Researcher: The target is ferrous iron transport protein A from Bacillota, or possibly one domain of it. The site spans a helical patch around Met23, Arg26 and Leu27, a strand from Thr57 to Leu61, and the stretch from Val41 to Pro49.

Target: MTLDKLGPGQAGVILELNTGGGMRRRLMDLGFSAGEHVECVLKSPPGDPRAYLVRGTVTALRGKDAAEITVRAEDGACNMCLAARCNSGAENKEG

Starting nanobody: QVQLQESGGGLVAAGGSLRLSCAASGNIDSIVLTGWYRQAPGKERELVASIFSNGITLYADSVKGRFTISRDNAKNTVYLAMASLKPEDTAVYYCAALDIDYINPFANLHDQMNYWGQGTQVTVSS

Structure prediction before any mutation:
């Protein structure tokens, strides 16, 4: 899944940055690198901006930039960040 | 157009407790983060604790387990309950708030606070 799919209070582990060039380097300087724990702490009602806790720092990102970051949701978090789907179980095939 | 007023500072013996209050007024509808900062003489201002409008809280490692941040939405007031106070906690404590409309991407949120109170002194005697 991509980082933009984490809702507030949900966490995951960064697997890959799919952005290139200077943006990739800037994200890595802010702590976004493979293997790091990430938690969404803010998602505005329109969806932008978003804020993520990584390595003790809360960084704002635009939704389109968060969509370029592949994450694995942690145990207890759903693929789609939808608790209702996790409660039904059968609707979440690839979980 | 947002005013923040701190209160609750004072002199307290080591091991004691205080509760700071930050009352917000004005056009607060777009405030998404309120935090407490402190600055001791000769030191840089540092984040102590913050609370998002959705209730998520963050703490500096130096205060985890001793300080608690909370919010009373009816009063538009954020509290910092400080327990097990140490002389190292002596500082001016500032309340600050972040307006969602002025957030810059690719930057630390806690470096972008838009509104600041005037500060309240906390002195912990040994």
């Amino acid at each position: 899944m991509t980082l933009d799919k984490l809702g507030p209070g949900q966490a995951g582990v960064i697997l890959e940055l799919n952005t290139g060039g200077g943006m990739r380097r800037r994200l890595m300087d802010l702590g976004f690198s493979a293997g790091e724990h990430v938690e969404c702490v803010l998602k505005s009602p329109p969806g932008d901006p978003r804020a993520y806790l990584v390595r003790g720092t809360v960084t704002a990102l635009r939704g389109k930039d968060a969509a370029e970051i592949t994450v694995r949701a942690e145990d207890g978090a759903c693929n789609m960040c939808l608790a209702a789907r996790c409660n039904s179980g059968a609707e979440n095939k690839e979980g | 157009q947002v005013q923040l007023q701190e209160s609750g500072g004072g002199l307290v013996a080591a091991g004691g407790s205080l509760r700071l209050s930050c009352a917000a007024s004005g056009n607060i509808d777009s405030i998404v983060l309120t935090g407490w900062y402190r600055q001791a003489p000769g030191k840089e201002r540092e984040l102590v604790a913050s609370i998002f409008s959705n209730g998520i809280t963050l703490y500096a490692d130096s205060v985890k387990g001793r300080f608690t941040i909370s919010r009373d939405n009816a009063k538009n007031t954020v509290y910092l309950a400080m327990a097990s106070l140490k002389p190292e906690d002596t500082a001016v404590y500032y309340c600050a708030a972040l307006d969602i409309d002025y957030i810059n991407p690719f930057a630390n949120l806690h470096d972008q606070m838009n509104y600041w109170g005037q500060g309240t002194q906390v002195t912990v005697s040994s």

Modeller: Every structure and outcome here is computed, and none is measured. Numbering runs sequentially along each chain, with no antibody scheme. The nanobody's CDR3 pairs with the target's strand through backbone hydrogen bonds, while CDR1 and CDR2 meet target Val41 and Leu42. Each step is compared with the baseline, the best design so far.

Researcher: What is your verdict on the binder substitution Phe106→Tyr in CDR3: help, hindrance or neither?

Modeller: Neither, as predicted, so Phe stays. Tyr gains hydrogen bonds to target Asp65 and the Arg62 backbone but leaves Leu27 and Leu30, and binder Ala107 loses its backbone bond to target Ala60. The gains and losses may cancel.

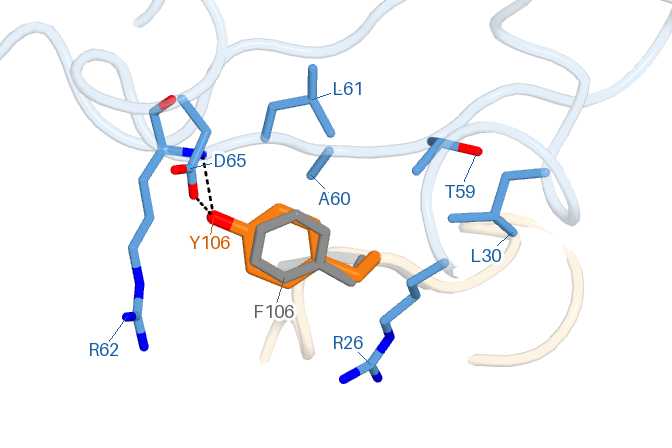
Phe106→Tyr near Arg26, Leu30, Arg62 and Asp65, with the old side chain gray, the new one orange and target residues blue. Only one of the repeated predictions is pictured each time, with dashes for its possible hydrogen bonds; the text counts only contacts that most of the models share.

Researcher: Would Leu58→Gly in CDR2 compromise the hold?

Modeller: Yes, severely in the prediction. Leu only grazes target Leu53 and Val58, yet without it no reliable pose emerges. Such light contact hardly explains this; glycine's flexibility might unsettle CDR2.

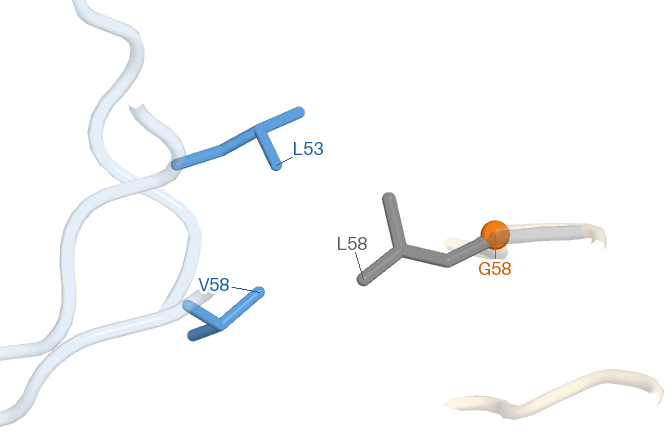
Leu58→Gly laid onto the earlier pose, beside target Leu53 and Val58.

Researcher: How would you categorise Leu109→Tyr + His110→Val in CDR3?

Modeller: Strongly affinity-reducing, by prediction. Leu109 lies against target Ala51, Val58 and Ala60, and His110 against Val58, but the variant cannot be placed with confidence. Tyr may be too bulky there, though either substitution could be responsible.

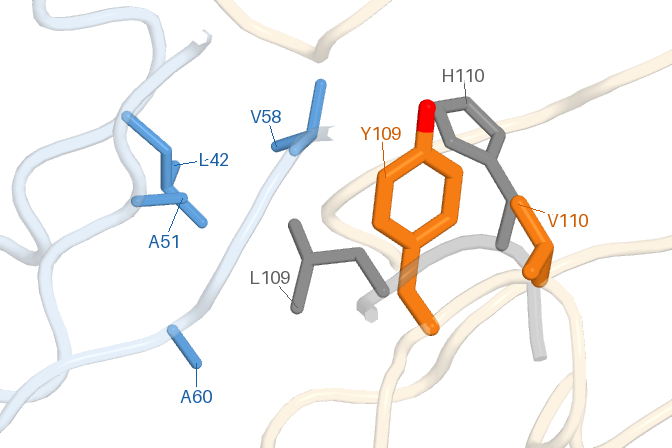
Leu109→Tyr + His110→Val overlaid on the earlier pose, with target Ala51, Val58 and Ala60.

Researcher: Does Ile56→Trp + Ile103→Trp help or hinder?

Modeller: It is a large predicted hindrance. Ile56 in CDR2 rests on target Pro8 and Val41, and Ile103 in CDR3 on Pro49. With both enlarged, the binding pose becomes uncertain, perhaps through crowding at one or both spots.

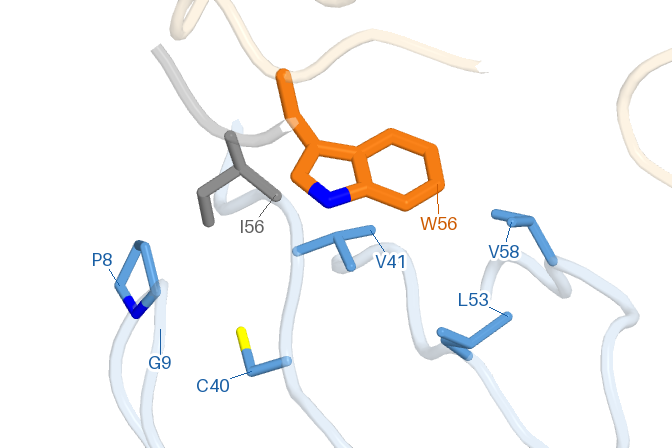
Ile56→Trp near target Pro8, Gly9 and Val41.

Researcher: Would Val32→Ile + Phe52→Leu + Phe106→Trp loosen the grip?

Modeller: Yes, the expected grip is far weaker. In CDR1, Ile32 keeps Val's contact with target Leu42. Trp106 bonds to target Asp65 but leaves Leu30. In CDR2, Leu52 gives up Phe's packing on target Val41 and Leu42 and merely brushes Val58. That lost hydrophobic cover is a plausible cause, though it is not isolated.

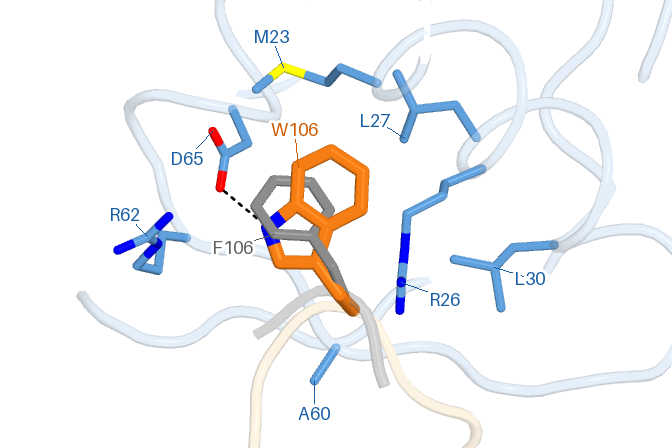
Phe106→Trp among target Met23, Arg26, Leu27, Leu30 and Asp65.

Researcher: Where does Leu58→Met + Phe106→Ile fall?

Modeller: It is predicted to reduce affinity. Met58 settles against target Val58. Ile106 keeps target Met23, Arg26 and Leu27 and adds a backbone bond to Arg26, but loses Leu30, Leu61 and Asp65. An aromatic ring probably fills this pocket better.

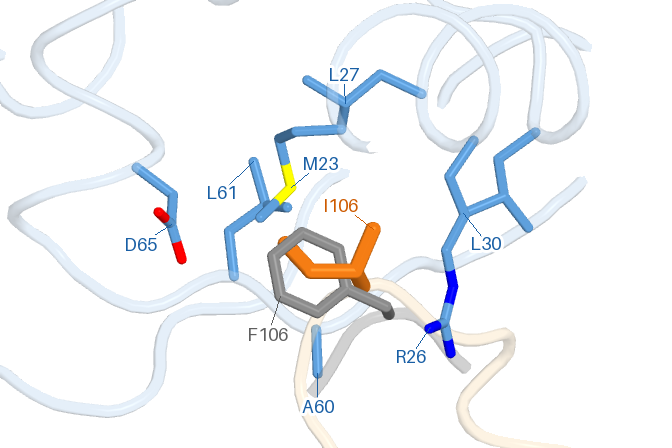
Phe106→Ile with target Met23, Arg26, Leu27 and Leu61.

Researcher: Your verdict on Leu58→Ile + Ile100→Tyr?

Modeller: A predicted help, and both enter the baseline. Ile58 packs against target Val58, which Leu only skimmed. In CDR3, Tyr100 keeps target Ser44 and trades Pro49 for Pro45 and Pro46. Aromatic rings stack well on proline, but the two substitutions share the credit.

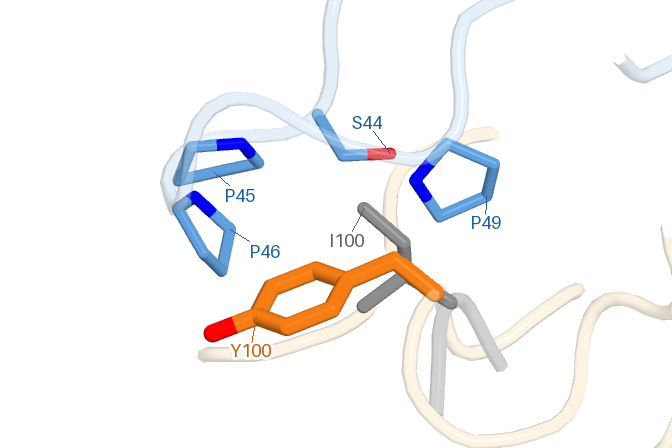
Ile100→Tyr beside target Ser44, Pro45, Pro46 and Pro49.

Researcher: Would Tyr100→Phe weaken the hold?

Modeller: Yes, the modelled hold weakens. Phe meets the same target Ser44, Pro45 and Pro46, so the contacts don't explain it. The hydroxyl seems to matter, perhaps because it suits a partly exposed position.

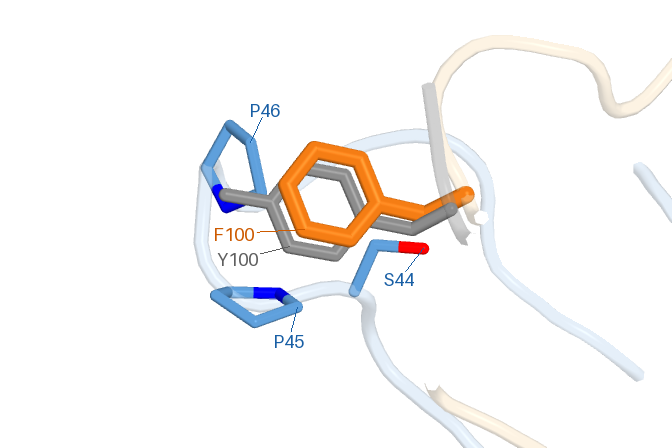
Tyr100→Phe with target Ser44, Pro45 and Pro46.

Researcher: Which category fits Tyr100→Arg + Ala107→Gly?

Modeller: Affinity-reducing, as computed. Arg100 leaves target Pro45 and Pro46 and only skims Ser44 and Pro49. Gly107 retains the backbone bond to target Ala60. Losing the ring against the prolines may hurt, as may a floppier CDR3.

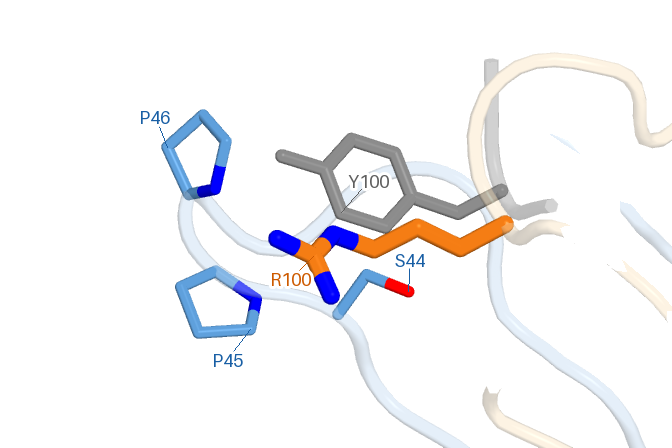
Tyr100→Arg by target Ser44, Pro45 and Pro46.

Researcher: Is Ile56→Val a help, a hindrance or neither?

Modeller: A predicted hindrance. One carbon shorter, Val keeps target Val41 but misses Pro8. Binder Asn54 picks up target Leu42, and binder Leu109 target Ala60, apparently without making up for that lost reach.

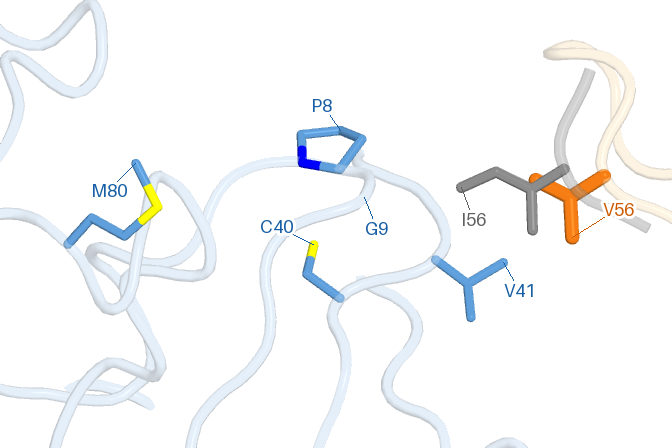
Ile56→Val near target Pro8, Cys40 and Val41.

Researcher: Would Leu109→Val compromise the hold?

Modeller: Unlikely; the predicted hold tightens, and Val joins the baseline. Leu here touches target Ala51 and Val58, whereas Val touches Val58 and Ala60, keeping the backbone bond to Val58. Its compact, beta-branched side chain favors an extended backbone, which may suit pairing with the strand.

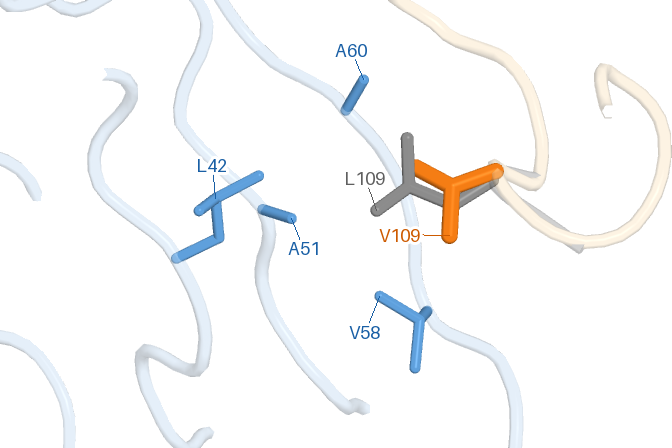
Leu109→Val beside target Ala51, Val58 and Ala60.

Researcher: How would you class Gly55→Ser in CDR2?

Modeller: Affinity-neutral in the prediction, so Gly stays. Neither residue makes lasting contact with the target. Binder Phe106 gains a backbone bond to target Arg26, with no evident benefit.

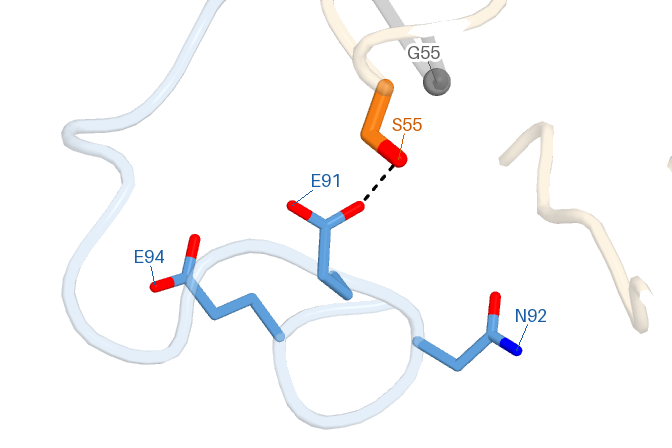
Gly55→Ser with target Glu91, Asn92 and Glu94.

Researcher: What is the verdict on Ile56→Ser?

Modeller: A large predicted hindrance. Small, polar Ser loses target Pro8 and scarcely reaches Val41, although Phe106 again bonds to target Arg26. The decline from Ile to Val to Ser suggests this patch needs enough hydrophobic surface to cover both residues.

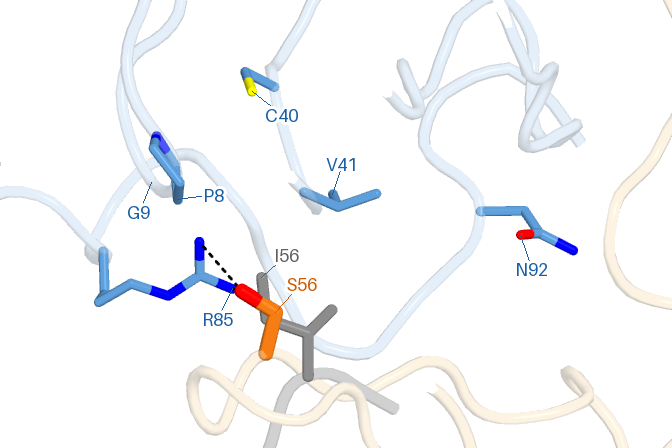
Ile56→Ser near target Pro8, Gly9 and Val41.

Researcher: Would Gly55→Leu + Pro105→Thr + Phe106→Tyr loosen the hold?

Modeller: No, it is expected to tighten, and all three are carried forward. Leu55, like Gly, has no steady target partner. In CDR3, Thr105 touches target Ala60 and Leu61, where Pro touched Leu61 and Arg62. Tyr106 gives up target Leu30 but keeps Leu27, packs against Arg26, bonds to it through the binder backbone, and hydrogen-bonds to Asp65. Tyr alone was neutral earlier, so replacing the rigid proline may let it sit better, but no substitution can claim the gain alone.

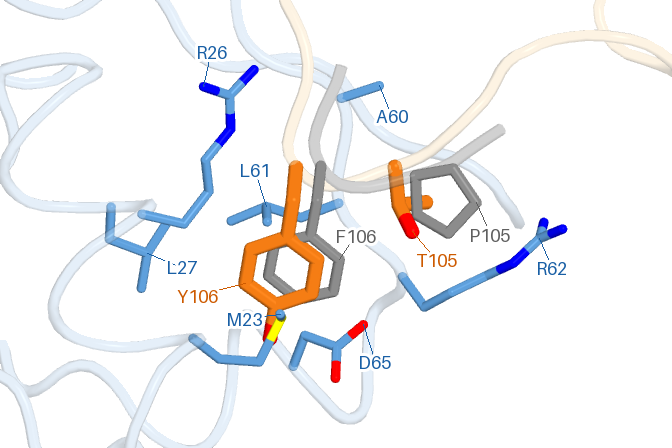
Phe106→Tyr + Pro105→Thr with target Arg26, Leu27, Ala60, Leu61 and Asp65.

Researcher: How do you categorise Asn54→Trp in CDR2?

Modeller: Predicted to be affinity-reducing. Asn hydrogen-bonds to the backbone of target Val41; Trp drops that bond and leans on Pro8, while binder Tyr106 loses target Leu27. The new packing seems a poor exchange for a well-placed polar bond.

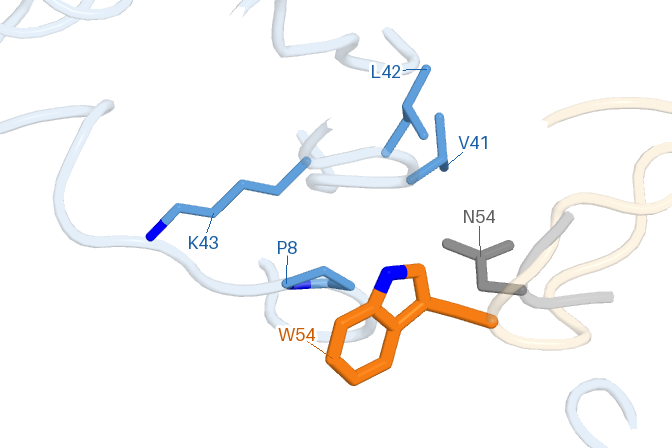
Asn54→Trp by target Pro8, Val41 and Leu42.

Researcher: Does Leu55→Phe + Val109→Ala help or hinder?

Modeller: It hinders greatly, by prediction. Position 55 still has no stable target contact. Ala109 keeps the backbone bond and packing with target Val58 but loses Ala60. It may be too small, though Phe55 could also disturb CDR2.

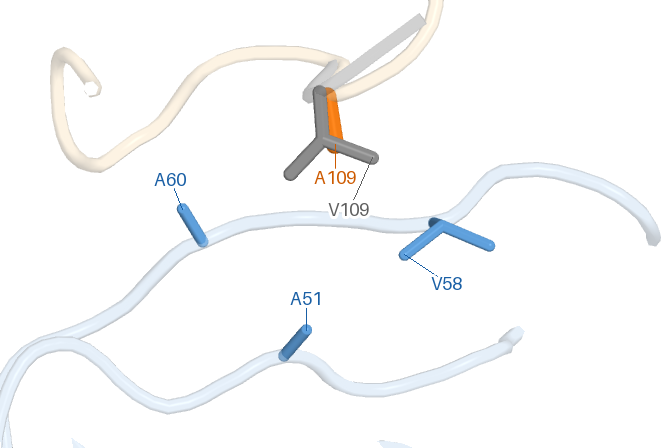
Val109→Ala beside target Ala51, Val58 and Ala60.

Researcher: Would Ile58→Val + Ala107→Val + Val109→Thr compromise the hold?

Modeller: Yes, the computed hold is far weaker. Binder position 58 goes from packing on target Leu53 and Val58 to grazing Gly56 and Val58. Val107 loses Ala's backbone bond to target Ala60. Thr109 keeps Val's contacts and adds a hydrogen bond to the target Val58 backbone. Disturbed strand pairing and thinner packing are both plausible causes.

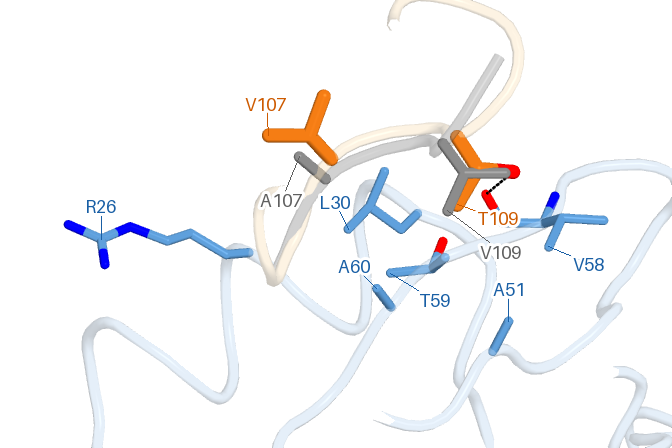
Val109→Thr + Ala107→Val along target Val58, Thr59 and Ala60.

Researcher: Which design is best overall?

Modeller: The one carrying Gly55→Leu + Leu58→Ile + Ile100→Tyr + Pro105→Thr + Phe106→Tyr + Leu109→Val. It is predicted to bind far better than the start, with a confidently modelled interface.

Its sequence: QVQLQESGGGLVAAGGSLRLSCAASGNIDSIVLTGWYRQAPGKERELVASIFSNLITIYADSVKGRFTISRDNAKNTVYLAMASLKPEDTAVYYCAALDYDYINTYANVHDQMNYWGQGTQVTVSS

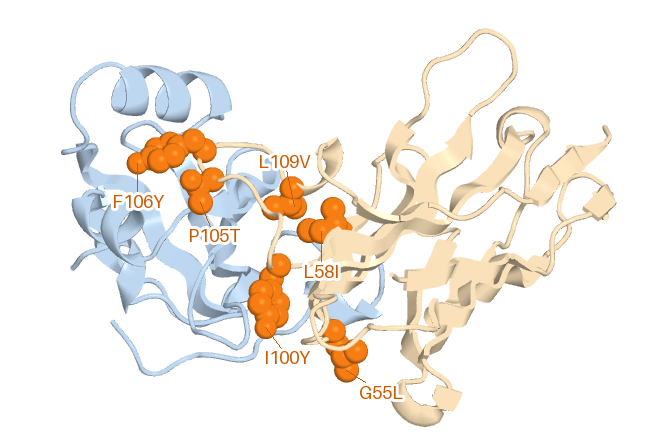
The whole final complex, target pale blue and binder pale orange, with side chains that differ from the start as orange spheres.

Researcher: What does this target want from a binder?

Modeller: The predictions favor a CDR3 whose backbone pairs with target Val58 and Ala60, with small Ala at binder position 107 and compact, hydrophobic Val at 109. They favor an aromatic ring at 106, against target Met23, Arg26, Leu27 and Leu61, with Tyr also bonding to Asp65 in the design that has Thr105. At 100, Tyr suits target Pro45 and Pro46 better than Phe does.

In CDR2, they favor Phe52 over target Val41 and Leu42, Asn54 bonding to the Val41 backbone, Ile56 spanning Pro8 and Val41, and Ile58 against Leu53 and Val58.

They argue against shrinking binder position 56, Gly at 58 and Trp at 54. Designs with Trp at both 56 and 103, Val at 107, or Tyr, Ala or Thr at 109 also fare poorly, though those substitutions never appear alone.